Nanobody mutations against an XRE family transcriptional regulator

The binder covers a mostly helical surface of a DNA-binding transcriptional regulator of the XRE family, from Actinomycetes. On this surface, leucines and exposed backbone sit among charged side chains of both signs. The binder is a 113-residue nanobody. All structures and outcomes here are computed predictions, and none is an experimental measurement.

Target sequence: MRTISMQWNLRQVMADRGLFQTSQLLPLLEERGIHLTREHVYRLVTKPPQRLNTDVFVALCDALGCTPNDLVVPVVEQRPAAKTGTTDSGPKIGSLRPVRAKVRRPDGA

Starting nanobody: QVQLVESGGGLVQPGRSLRLSCAASGYPGYINYMAWYRQAPGKQRELVASILGDKYTNYADSVKGRFTISRDNGKNTVYLQMNSLKPEDTAVYYCNVNSKRYWGQGTQVTVSS

A model of the two together, with the target as the first chain:
């Protein structure tokens, strides 16, 4: 059984660009035709949205100079069907441990 | 696809200045976030400076007051003015756009007597 959730990176992407106050996002969105209240923008920055308007989503990407993948990272947890540890050959999708930690070596030497 | 061309690197004595530039092409429209990173031998690539639009700048502590990032208004060209260069600034300098996805090939800056 797969459990799927989302890591919402808006605050981190803003911080990487020197935008440390949520109010700074408001004029950037207004320049792109997105008219949200200050309270709405605060909630957008501080909590993962359950529903996100695609016009808002692409405006965020343009305003911050990032891609959708920078804002939304799927998190997939795979639970064993009947028993834990009985089959380690299961898919490694979304398991953070095995994707990077597969001891995948950089190519080359 | 997106191409980034850095220029302006070189060998200079400590205390001197260099100005780096980077032109981005192949991106549809205006690139709102542009940045300079650097990588010294044996070290991880680190952010030096970034600019969002033409208003919001961010600098590594090690370069504040000495380096200035700027861009042509409305253009996809970014500059890094590097004053009071120190041997510790020796690195390959990379232009970056779009959250570390697109990188130039780098320009070498060497600060030594």

Residues are numbered sequentially along each chain, without an antibody numbering scheme. In the starting model, the binder's Asn32 (CDR1) hydrogen-bonds to the backbone of target Asp62 and Ala63, and its Tyr33 rests on target Arg17 and Gly65. In CDR2, Leu52 lies against target Arg17, Leu19 and Leu64, Tyr56 against target Leu19, and Asn58 against target Gly18. In CDR3, Ser99 hydrogen-bonds to target Arg17 and Asp70. Every mutation is in the binder, and each candidate is made from and compared with the running best, initially this starting design.

Candidate 1. p.Tyr33Arg is predicted to destabilize the complex. The CDR1 tyrosine lies against target Arg17 and Gly65, whereas the arginine variant has no reliable placement on the target. A plausible reason is that a ring suited to lying along an arginine gives way to a second positive charge. The starting design remains the running best.

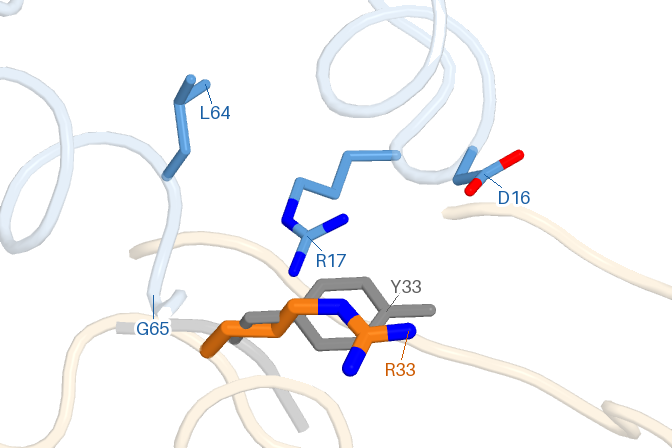
p.Tyr33Arg is shown near target Asp16, Arg17, Leu64 and Gly65, with the old side chain gray, the new one orange and the target's residues blue. These views use one predicted model apiece and draw its polar contacts as dashes; the text goes by what most predictions agree on, which may be fewer bonds.

Candidate 2. With p.Leu52Gln, predicted affinity decreases. This CDR2 leucine nestles against target Leu19, Leu64 and Arg17, and with glutamine the binding mode becomes uncertain. A polar amide probably makes a poor partner for the two target leucines. The mutation is dropped.

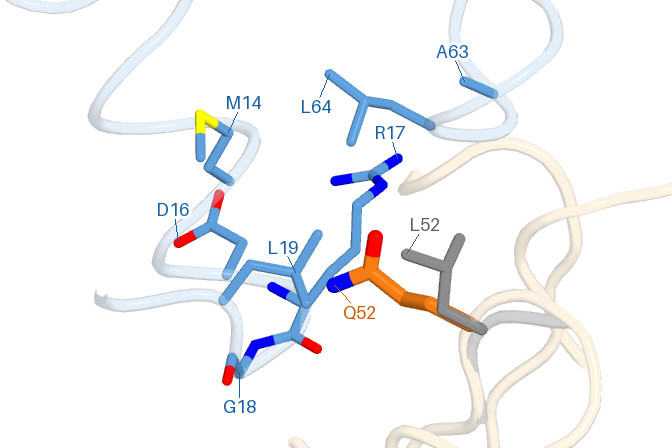
p.Leu52Gln is laid onto the earlier design's pose, near target Arg17, Leu19 and Leu64.

Candidate 3. p.Asn32Ser + p.Leu52Glu + p.Asn58Gly + p.Ser99Leu is predicted to destabilize the complex. All four positions touch the target beforehand, and no dependable arrangement emerges afterward. Glu52 would bring a charge to the leucine patch, while Leu99 cannot make the serine's side-chain hydrogen bonds to target Arg17 and Asp70. Either could matter, but the four effects cannot be separated, and none of the mutations is kept.

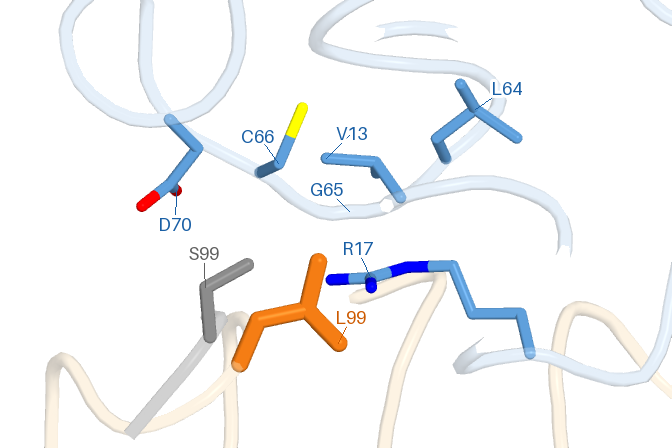
p.Ser99Leu is laid onto the earlier design's pose, near target Arg17, Gly65 and Asp70.

Candidate 4. Predicted affinity decreases with p.Asn58Ser + p.Ser99Met. The binder's Asn58 sits on target Gly18 and its Ser99 bonds to target Arg17 and Asp70, but the variant's position on the target is unresolved. Methionine, like leucine, offers little to charged neighbours, although both arrive alongside a change at binder position 58. The starting design stays in place.

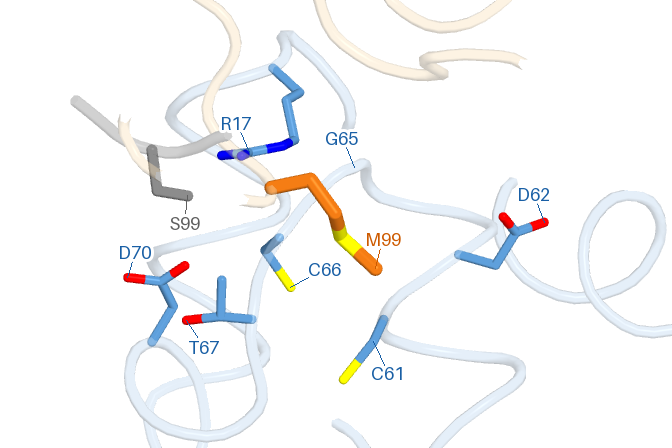
p.Ser99Met is laid onto the earlier design's pose, near target Arg17, Thr67 and Asp70.

Candidate 5. p.Asn32Ser + p.Tyr33His + p.Ser50Gln + p.Arg101Asp is predicted to stabilize the complex. In CDR1, Ser32 keeps the hydrogen bond to the backbone of target Asp62 but not that to Ala63, and His33 stays on target Arg17 while leaving Gly65. In CDR2, Gln50 reaches far enough to lie against target Arg17, which the serine only grazes. In CDR3, Asp101 has no persistent contact, where the arginine brushes target Thr67.

The binder also shifts. Its Lys55 now meets target Leu28 and forms a salt bridge with target Glu31, and its Tyr56 hydrogen-bonds to the backbone of target Gln24, while its Ser99 comes away from target Asp70. The gain may owe much to this reseating of CDR2, but no single mutation can take the credit. All four enter the new running best.

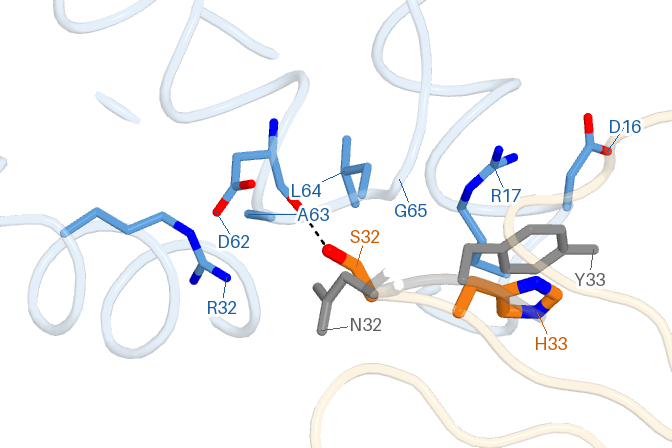
p.Asn32Ser and p.Tyr33His are shown near target Arg17, Asp62, Ala63 and Gly65.

Candidate 6. With p.Gln50Lys, predicted affinity decreases sharply. The neutral glutamine rests on target Arg17, and the lysine variant cannot be placed with any confidence. Repulsion between the two positive side chains is a likely contributor. The binder keeps Gln50.

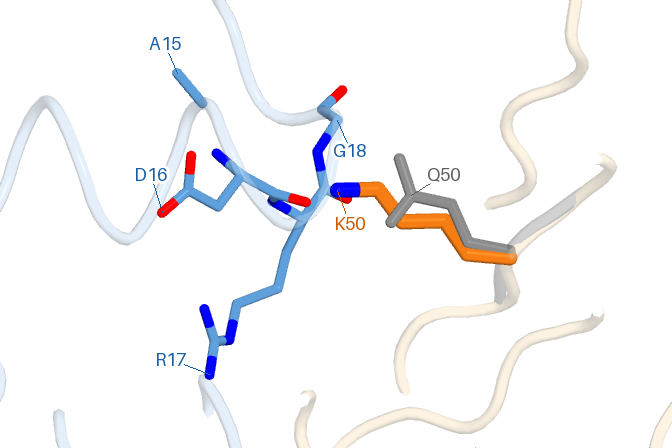
p.Gln50Lys is laid onto the earlier design's pose, near target Asp16, Arg17 and Gly18.

Candidate 7. Predicted affinity increases with p.Ser99Asp + p.Lys100Arg. Beforehand these CDR3 residues only skim the target, Ser99 at Arg17 and Lys100 at Thr67 and Asp70. Now the binder's Asp99 forms a salt bridge with target Arg17, and its Arg100 forms one with target Asp70. Each also nears a like charge on the target, Asp16 and Arg17 respectively. The two bridges appear to outweigh those repulsions, though their separate shares are unknown. Both mutations join the running best.

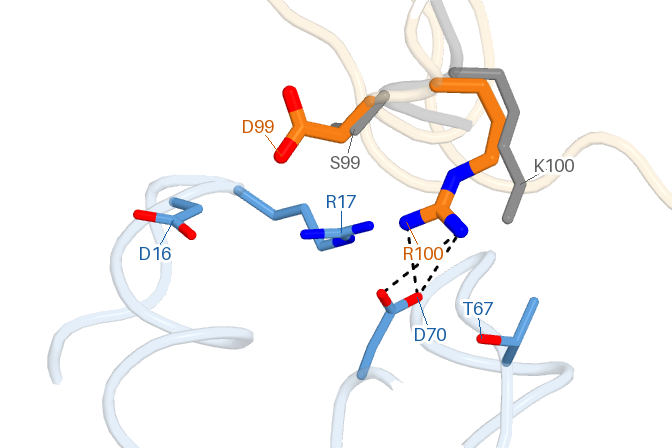
p.Ser99Asp and p.Lys100Arg are shown near target Asp16, Arg17, Thr67 and Asp70.

Candidate 8. p.Gln50Ser + p.Asn98Gly is predicted to destabilize the complex severely. In the running best, Gln50 lies on target Arg17, while Asn98 in CDR3 hydrogen-bonds to that arginine through its own backbone and rests on target Gly65. The variant has no well-defined binding mode. Serine gives up reach and glycine may loosen the loop, so either could undermine the hold on target Arg17. Neither is retained.

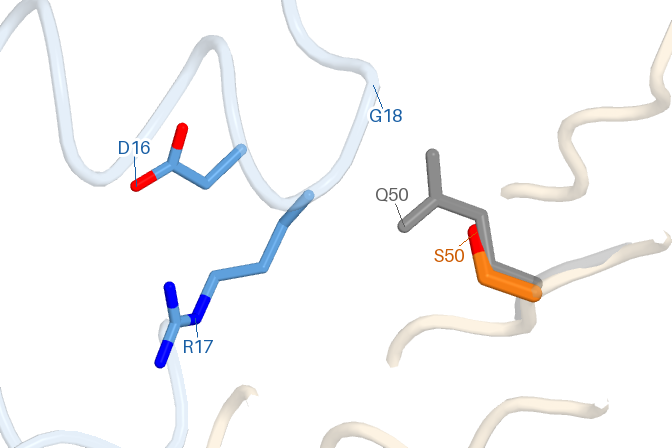
p.Gln50Ser is laid onto the earlier design's pose, near target Asp16, Arg17 and Gly18.

Candidate 9. p.Tyr56His brings a large decrease in predicted affinity. The CDR2 tyrosine spans target Leu19, Gln24 and Leu28 and hydrogen-bonds to the Gln24 backbone, whereas histidine touches only Leu19. The binder's Lys55 also loses target Leu28 and its salt bridge with Glu31, and an unfavorable approach of binder Asp54 to that glutamate disappears too. Tyrosine's longer ring and hydroxyl thus seem to anchor this whole stretch of the loop. Tyr56 stays.

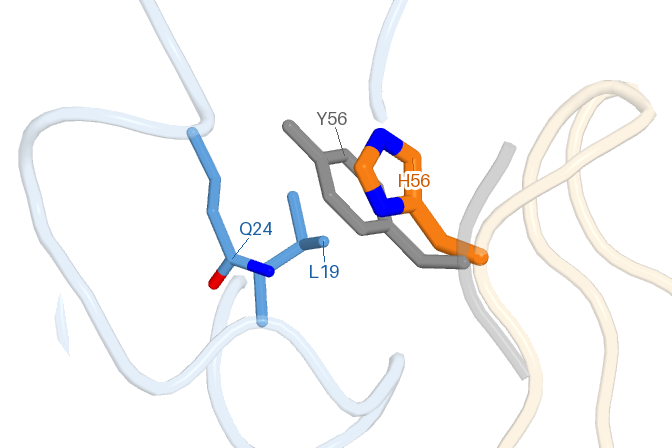
p.Tyr56His is shown near target Leu19 and Gln24, with the old binder laid onto the new pose.

Candidate 10. Predicted affinity decreases steeply with p.Tyr56Gln + p.Asp99Glu. The binder's Tyr56 contacts and its Asp99 bridge to target Arg17 give way to an uncertain arrangement. Given the histidine result, losing the tyrosine could be enough to explain this, so little can be concluded about glutamate at binder position 99. The running best is unchanged.

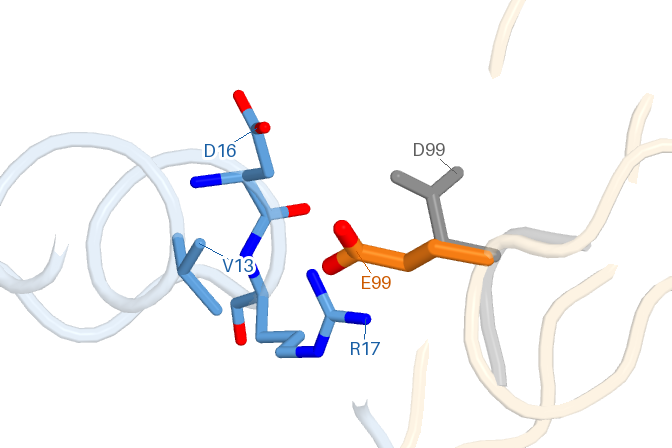
p.Asp99Glu is laid onto the earlier design's pose, near target Val13, Asp16 and Arg17.

Candidate 11. p.Tyr30Asp + p.Gln50Glu is predicted to destabilize the complex greatly. Tyr30 in CDR1 only brushes target Arg32 and Asp62, Gln50 rests on target Arg17, and the double variant finds no convincing fit. Glu50 might seem a natural partner for the arginine, but target Asp16 is nearby and the binder already carries Asp99. Asp30 could likewise be repelled by target Asp62. The cause remains open, and both are discarded.

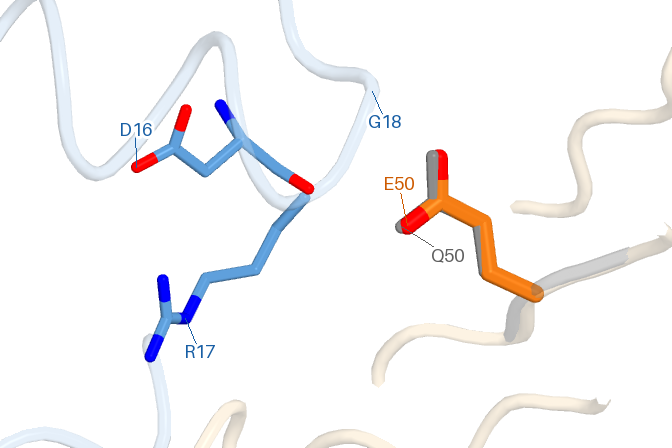
p.Gln50Glu is laid onto the earlier design's pose, near target Asp16, Arg17 and Gly18.

Candidate 12. With p.His33Tyr + p.Asn98His, predicted affinity decreases by a wide margin. The binder's His33 and Asn98 both engage target Arg17, and the variant's contacts cannot be assigned reliably. Tyr33 is accommodated in the starting design, so the trouble may lie with His98, or with two enlarged side chains crowding the shifted interface. His33 and Asn98 remain.

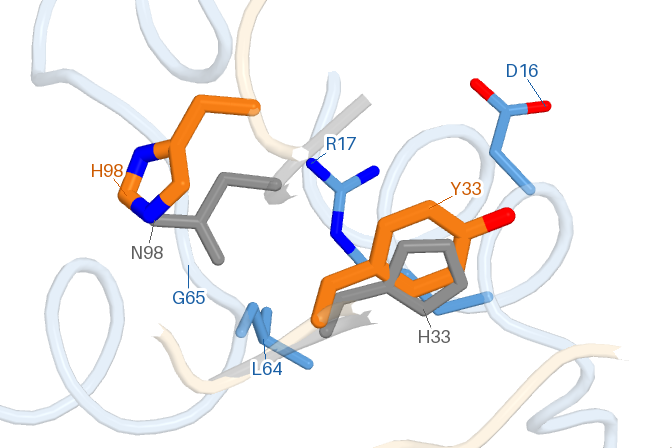
p.Asn98His and p.His33Tyr are laid onto the earlier design's pose, near target Asp16, Arg17, Leu64 and Gly65.

Candidate 13. p.Asp99Arg leaves predicted affinity essentially unchanged. The aspartate bridges to target Arg17 and sits near the like charge of target Asp16. Arginine reverses this, bridging to Asp16 and approaching the like charge of Arg17, and it lies against both. The binder shifts, and its Asp54 moves away from target Glu31. With opposite charges side by side on the target, either sign apparently finds a partner at this position. The running best keeps Asp99.

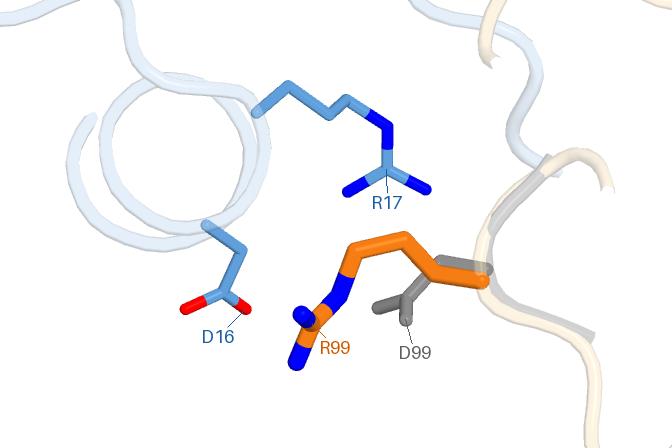
p.Asp99Arg is shown beside target Asp16 and Arg17.

Candidate 14. p.Asn58Gln is predicted to destabilize the complex. The CDR2 asparagine fits against target Gly18, while glutamine makes only glancing contact with target Gly18 and Phe20. The amide is the same, so the extra methylene probably spoils a close fit against the glycine. Asn58 is retained.

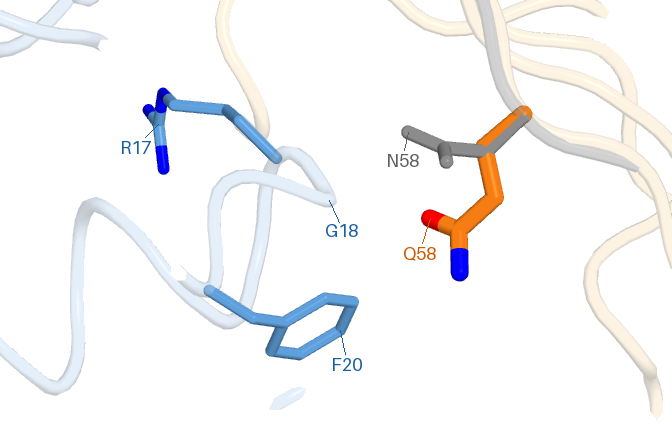
p.Asn58Gln is shown near target Arg17, Gly18 and Phe20, with the old binder laid onto the new pose.

Candidate 15. Predicted affinity decreases heavily with p.Leu52Lys + p.Lys55Met + p.Tyr56Asn + p.Asn98Thr. The original residues cover target Arg17, Leu19, Gln24, Pro27, Leu28, Leu64 and Gly65, and no credible complex is modelled without them. Lys52 would put a charge on the leucine patch, Met55 cannot form the salt bridge with target Glu31, and Asn56 lacks the tyrosine's reach. With Thr98 added as well, the loss cannot be apportioned, and the set is dropped.

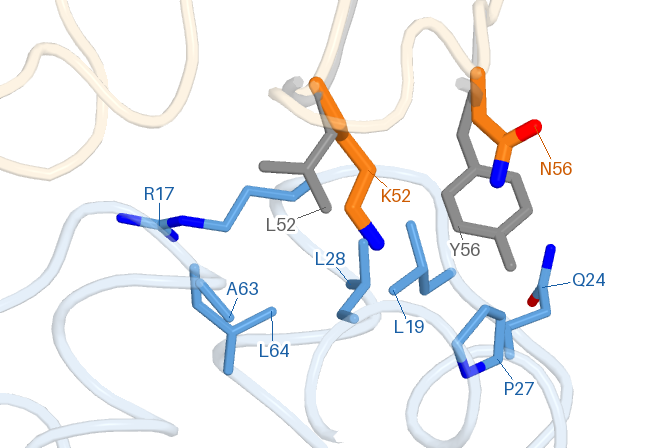
p.Leu52Lys and p.Tyr56Asn are laid onto the earlier design's pose, near target Arg17, Leu19, Gln24, Leu28 and Leu64.

Candidate 16. With p.Tyr30Asn, predicted affinity increases. The CDR1 tyrosine hardly reaches target Arg32 and Asp62, whereas asparagine hydrogen-bonds to Asp62. A compact, neutral donor seems to suit this carboxylate, offering a bond that the aspartate tried earlier could not readily make. The mutation is carried into the running best.

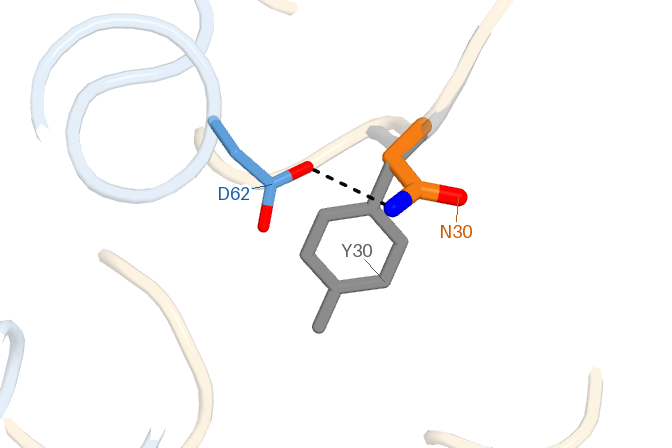
p.Tyr30Asn is shown beside target Asp62, with the old binder laid onto the new pose.

Candidate 16 is the best design overall, with a confidently modelled interface and a predicted affinity far above that of the starting design. It carries p.Tyr30Asn + p.Asn32Ser + p.Tyr33His + p.Ser50Gln + p.Ser99Asp + p.Lys100Arg + p.Arg101Asp.

Final nanobody: QVQLVESGGGLVQPGRSLRLSCAASGYPGNISHMAWYRQAPGKQRELVAQILGDKYTNYADSVKGRFTISRDNGKNTVYLQMNSLKPEDTAVYYCNVNDRDYWGQGTQVTVSS

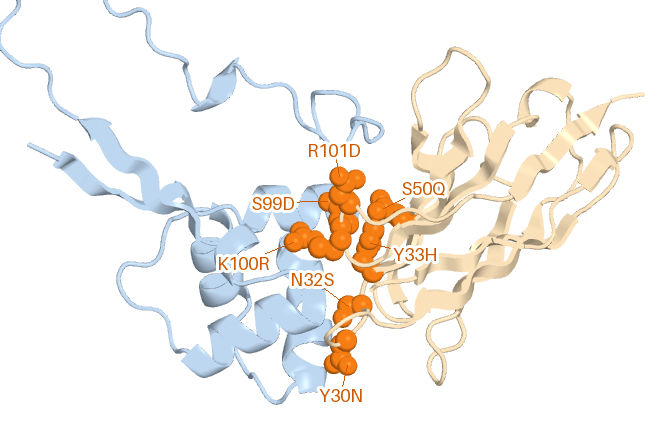
The whole final complex is shown with the target pale blue, the binder pale orange and the side chains that differ from the start as orange spheres.

The predictions favor a binder that surrounds target Arg17, here with His33, Gln50, Leu52, the backbone of Asn98 and Asp99. They favor a hydrophobic side chain at binder position 52 for target Leu19 and Leu64, tyrosine at 56 to span target Leu19, Gln24 and Leu28, and asparagine at 58 against target Gly18. Target Asp62 is served by small neutral hydrogen-bond donors, the binder's Asn30 and Ser32. The favored designs also pair binder Lys55 with target Glu31 and binder Arg100 with target Asp70, though neither is tested alone, and binder position 99 accepts either aspartate or arginine.

The predictions argue most directly against arginine at binder position 33, lysine at 50, a polar replacement at 52, a shorter side chain at 56 and glutamine at 58. Replacing the binder's Asn98, adding an acid at 30 or 50, or putting a nonpolar residue at 99 also fares poorly, but each is seen only in combination, so those cautions are less certain.